User: The target is an aldehyde-activating protein from Alphaproteobacteria: MKLPLTGRCLCGSISYEILKPPVAAYVCHCADCQHGTGSAFSVAVLVPDQAFRSTGGEARSVFGGVTLSGRVKQRRVCPDCGTWIFGDPRPRGIRAGLTRAVRAGTLDDTSWVRPTHHFFTRNAQPWVVIPAGVEAFETQPDH

The starting design is a 64-residue minibinder: QTEEERAKYEKAIVAFGKKVAPRLKKKYPKYPFSEDMDFYQWEFALNTFAGKDPEYQKLLDSLN

How does it sit?

Expert: Its second helix lies against the target's strands, with binder Phe44 among target Val23, Ala24, Tyr26, Leu46 and His117, and binder Phe49 against target Phe137 and Pro141. From the first helix, Arg6 and Tyr9 reach the target loop around Ile94. All structures and outcomes here are computed, not measured, and real binding may differ.

User: Predict the effect of Y31S on complex formation.

Expert: It is predicted to be about unchanged, so the starting design stays. Binder Tyr31 rests against target Thr116 and His117, while serine hydrogen-bonds to His117. That bond may compensate for the lost ring.

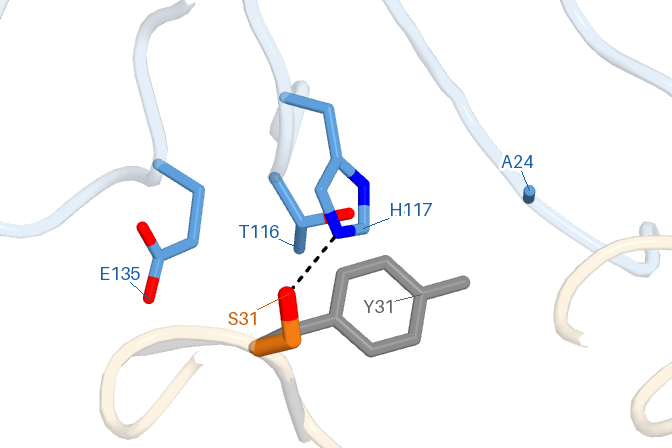
Y31S near target Thr116 and His117, with the old side chain gray, the new one orange and target residues blue. Only one of the repeated predictions is pictured each time, with dashes for its possible hydrogen bonds; the text follows the consensus of the predictions, so the two can differ.

User: If we make Q1P, do we lose affinity?

Expert: No, we are predicted to gain it, and this becomes the best design so far. The binder's first residue gives up a hydrogen bond to the target's Gly93 backbone but stays against Ile94. Proline's rigid, nonpolar ring may suit that hydrophobic neighbor.

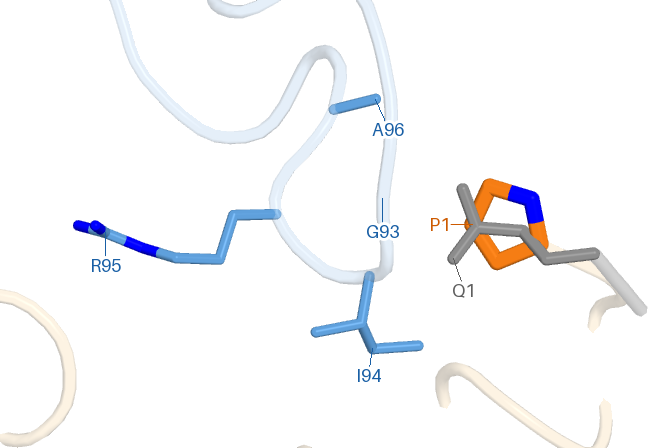
Q1P beside target Gly93 and Ile94.

User: Does R6E+E43R outperform the best design so far?

Expert: No, it is predicted to bind far worse. Binder Arg6 hydrogen-bonds to the backbone of target Ile94 and Ala96, which glutamate cannot do with carbonyl oxygens. Binder Glu43 forms a salt bridge with target Arg95, whereas Arg43 bonds to the Arg92 backbone and brings positive charge to an arginine-rich loop. Either reversal could be responsible.

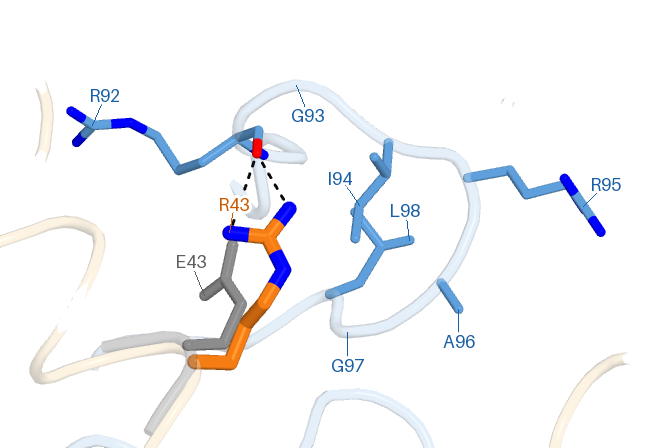
E43R beside the target loop from Arg92 to Leu98.

User: What does Y31G+F39I+A50T+N64F do to complex formation?

Expert: It is predicted to be strongly disfavored, with no reliable placement of the binder. The changes remove the rings that meet target Thr116 (Tyr31) and Leu98 (Phe39), while binder Ala50 and Asn64 have little or no contact to lose. The blame cannot be apportioned.

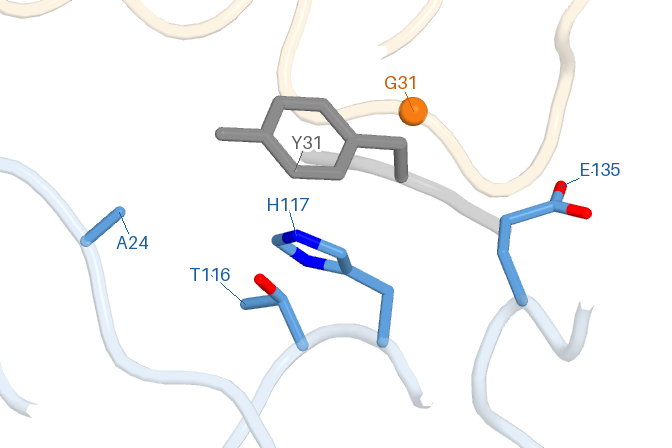
Y31G, laid onto the earlier design's pose, near target Thr116 and His117.

User: Would E5D+V20N+F49Y+P54E cost affinity?

Expert: Yes, predicted affinity falls. Binder Tyr49 trades phenylalanine's contacts with target Phe137 and Pro141 for a hydrogen bond to His117 and contact with Glu135. Binder position 5 only grazes target Ile94 either way, and positions 20 and 54 stay off the target. The contacts do not single out a cause.

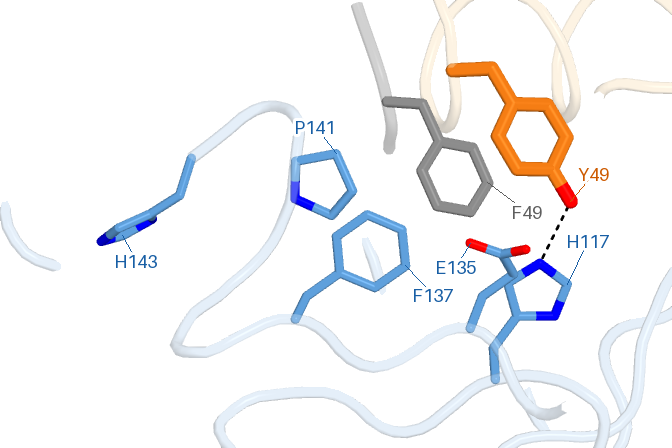
F49Y among target His117, Glu135, Phe137 and Pro141.

User: Is it correct that Y9H+Y28H beats the best design so far?

Expert: No, it is predicted to do far worse, with no dependable binding position. Binder Tyr9 lies against target Ile94, and binder Tyr28 against target Glu135 and Phe137. The smaller, more polar histidine may cover either patch poorly.

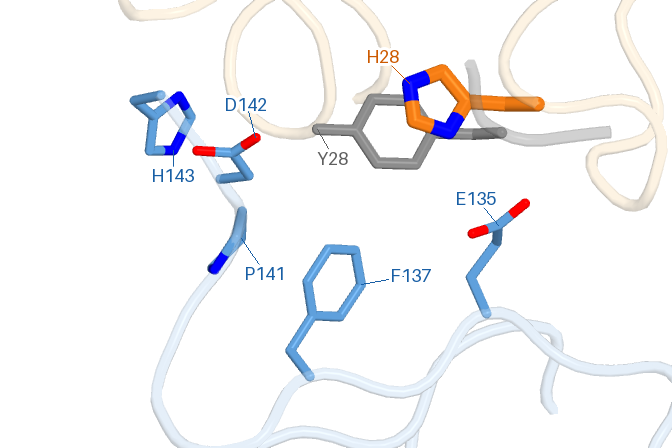
Y28H near target Glu135 and Phe137.

User: Predict complex formation with K52S.

Expert: It is expected to be much the same, so the change is not kept. Binder Ser52 retains lysine's contact with target His143 and adds a hydrogen bond to its backbone. The long, charged side chain seems dispensable.

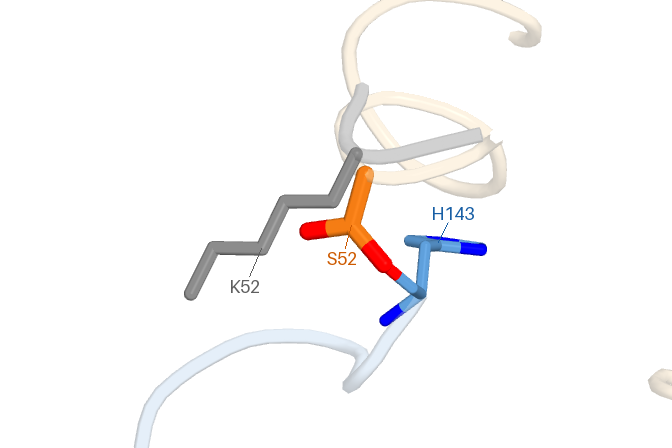
K52S beside target His143.

User: Do we lose affinity with Y31A+E43L+F44A+D53N?

Expert: Yes, predicted affinity drops sharply, and the binder cannot be placed with confidence. Alanine removes the Phe44 ring from the target's largely hydrophobic patch around Val23 and Leu46, a plausible cause. However, the salt bridge to target Arg95 and the ring against target Thr116 go too. Binder Asp53 has no lasting contact to lose.

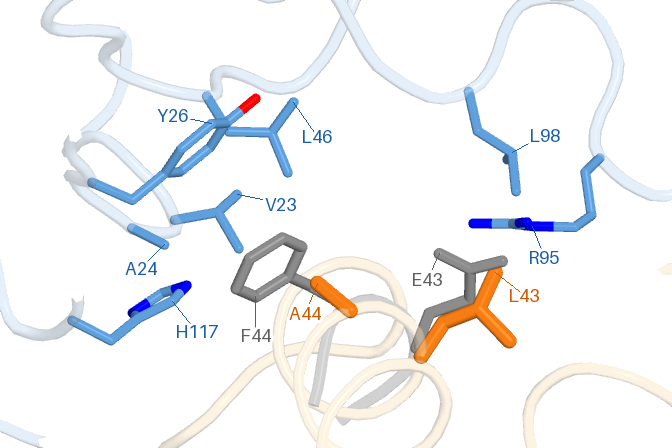
F44A and E43L, laid onto the earlier design's pose, near target Val23, Leu46 and Arg95.

User: Does E5D+F49Y outperform the best design so far?

Expert: Yes, it is predicted to bind better and takes its place. Binder Tyr49 loses target Pro141 but keeps Phe137, and its hydroxyl allows hydrogen bonds to His117 and Glu135. Binder Asp5 still only brushes target Ile94, so tyrosine is the likelier contributor. The earlier mutant containing this pair evidently suffers from V20N, P54E or both.

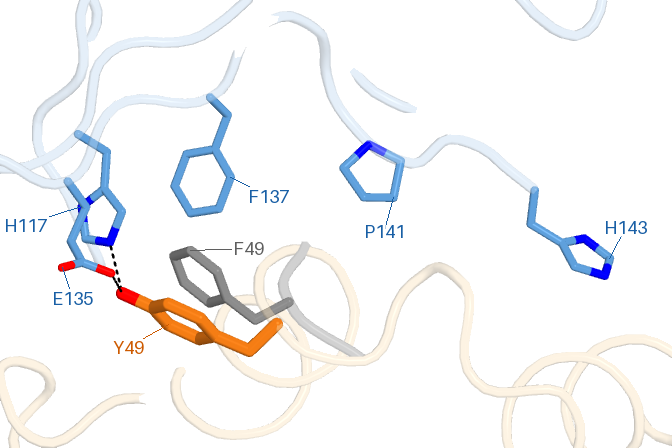
F49Y among target His117, Glu135 and Phe137.

User: How does E43D affect complex formation?

Expert: It is predicted to make little difference and is not kept. Binder Glu43 here leans on target Leu98, while the shorter aspartate forms a salt bridge with target Arg90. The exchange appears roughly even.

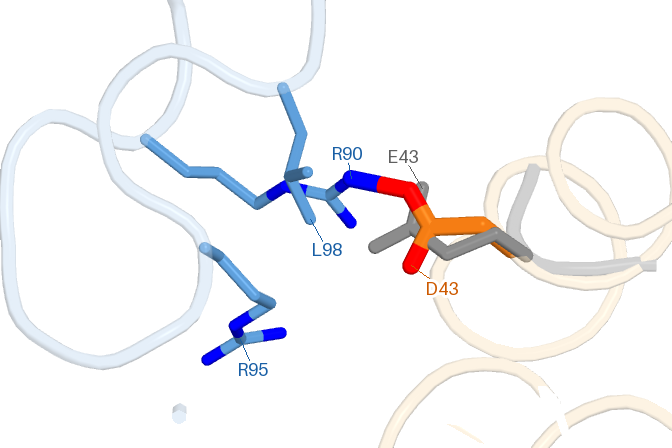
E43D near target Arg90, Arg95 and Leu98.

User: If we make V20Q, do we lose affinity?

Expert: Yes, it is predicted to fall. Neither side chain holds a contact with the target, yet binder Tyr31, Asn47 and Thr48 lose target His117, Arg90 and Phe119, respectively. Nonpolar Val20 may support the binder's own fold, which would also fit the mutant containing V20N.

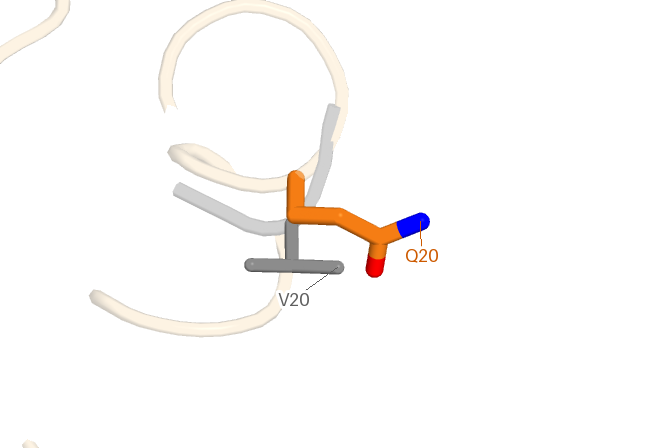
V20Q, with the old binder laid onto the new pose and no target residue close enough to draw.

User: Is Q41K+E43D+D53E+Q57K ahead of the best design so far?

Expert: Yes, it is predicted to bind better, and all four changes carry forward. Binder Asp43 again swaps target Leu98 for a salt bridge with Arg90. Lys41 skims target Pro22 as well as Val23, Lys57 loses glutamine's hydrogen bond to target His143, and position 53 stays clear of the target. Since E43D alone is about neutral, the contacts leave the gain unexplained.

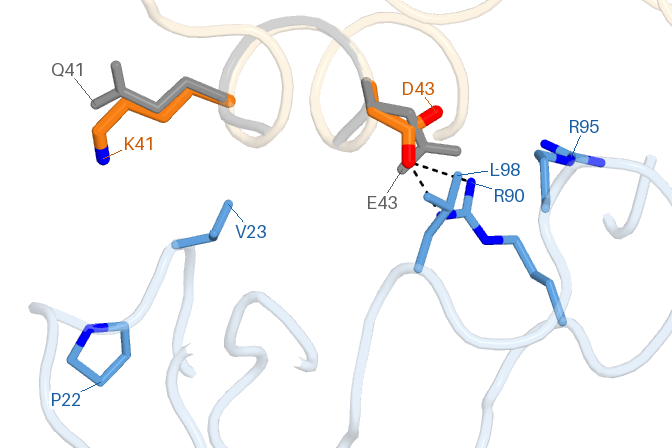
E43D and Q41K near target Pro22, Val23 and Arg90.

User: Predict the effect of Y40D+Y49L on complex formation.

Expert: It is predicted to be heavily disfavored. Binder Asp40 keeps target Pro48 but loses Thr99, putting a charge where a ring lay. Binder Leu49 still touches target Phe137 but cannot hydrogen-bond to His117 or Glu135. The salt bridge from binder Asp43 also disappears.

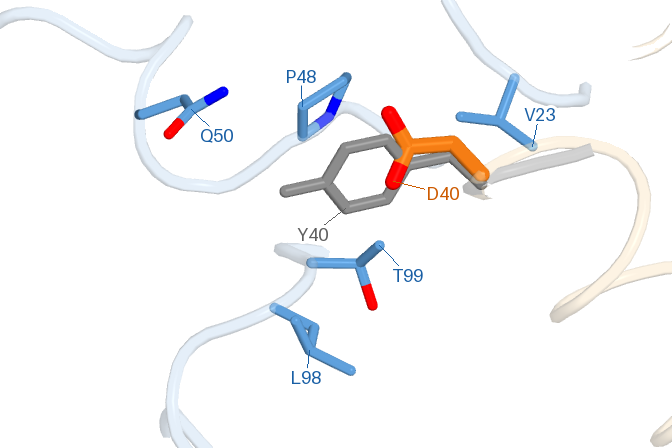
Y40D near target Pro48 and Thr99.

User: Does R6Y cost affinity?

Expert: Yes, the predicted loss is large. Binder Tyr6 lies against target Ile94 and Leu98 but lacks arginine's hydrogen bond to the Ala96 backbone. With the earlier mutant containing R6E, this suggests the loop needs a long hydrogen-bond donor more than extra nonpolar contact.

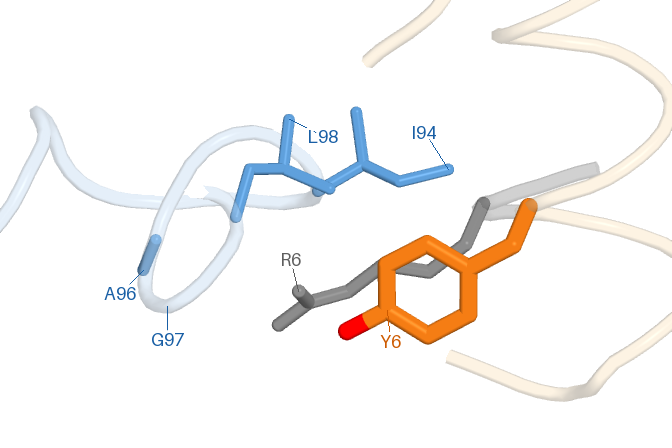
R6Y beside target Ile94, Ala96 and Leu98.

User: Does Y9H+D43L+K52Y+L60F outperform the best design so far?

Expert: No, it is predicted to fall far short. Binder Tyr9 spans target Ile94, Arg95 and Leu98, whereas histidine only grazes Arg95. Leu43 exchanges the salt bridge with target Arg90 for contact with Leu98. Tyr52 settles against target Pro141, and Phe60, like leucine, touches target His143. The losses at 9 and 43 are plausible causes, though neither is isolated.

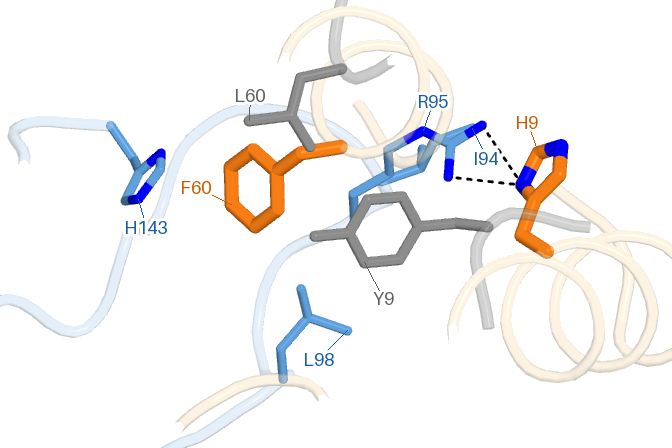
Y9H and L60F near target Ile94, Arg95, Leu98 and His143.

User: What happens to complex formation with D61K?

Expert: It is predicted to be essentially unaffected, and the change is not kept. Binder position 61, in the third helix, makes no lasting target contact with either charge, which probably explains the tolerance.

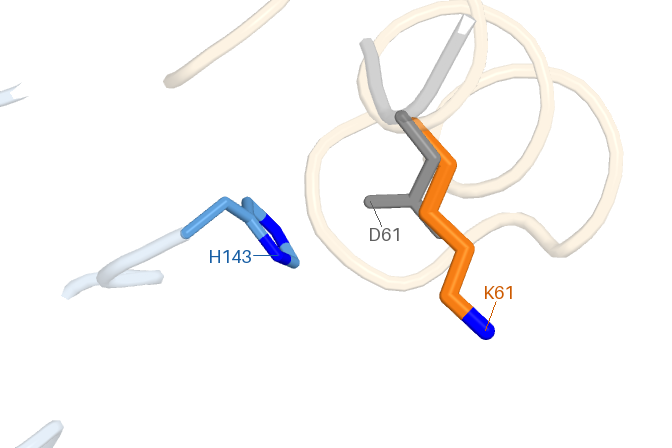
D61K with target His143.

User: If we make D5L+Y49L, do we lose affinity?

Expert: Yes, predicted affinity falls. Binder Leu5 makes fuller contact with target Ile94, but Leu49 keeps only target Phe137, losing the hydrogen bonds to His117 and Glu135. Binder Asp43 again loses its salt bridge. Both mutants containing Y49L fare worse, which suggests the tyrosine matters.

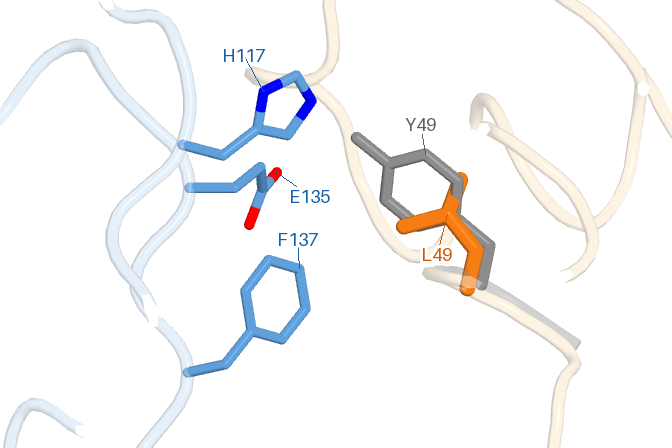
Y49L among target His117, Glu135 and Phe137.

User: Which design is best overall?

Expert: The one carrying Q1P+E5D+Q41K+E43D+F49Y+D53E+Q57K, which has a confidently modelled interface and is predicted to bind far better than the start: PTEEDRAKYEKAIVAFGKKVAPRLKKKYPKYPFSEDMDFYKWDFALNTYAGKEPEYKKLLDSLN

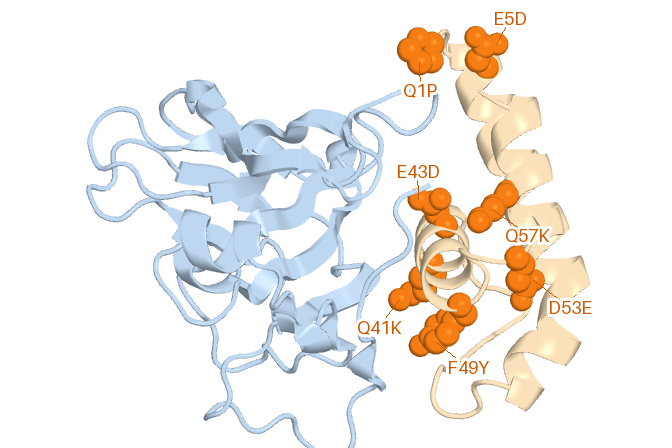
The final complex, with the target pale blue, the binder pale orange and side chains that differ from the start as orange spheres.

User: What does this target want from a binder?

Expert: The predictions favor aromatic side chains against its strands: binder Phe44 over target Val23, Ala24 and Leu46, Tyr40 beside target Pro48 and Thr99, and Tyr49 against target Phe137, with hydrogen bonds to His117 and Glu135. Along the target loop from Arg90 to Leu98, they favor binder Pro1 and Tyr9 against Ile94, Arg6 bonding to the backbone, and an acid at 43 near the target's arginines. Support for Pro1 and Arg6 comes from single changes, while the case for the aromatics and the acid rests on combined ones.

Binder positions 31 and 52 tolerate serine, and 61 tolerates a charge reversal. The predictions argue against replacing Arg6, shrinking the rings at 9, 40, 44 and 49, removing the acid at 43, or making Val20 polar, even though it lies away from the target.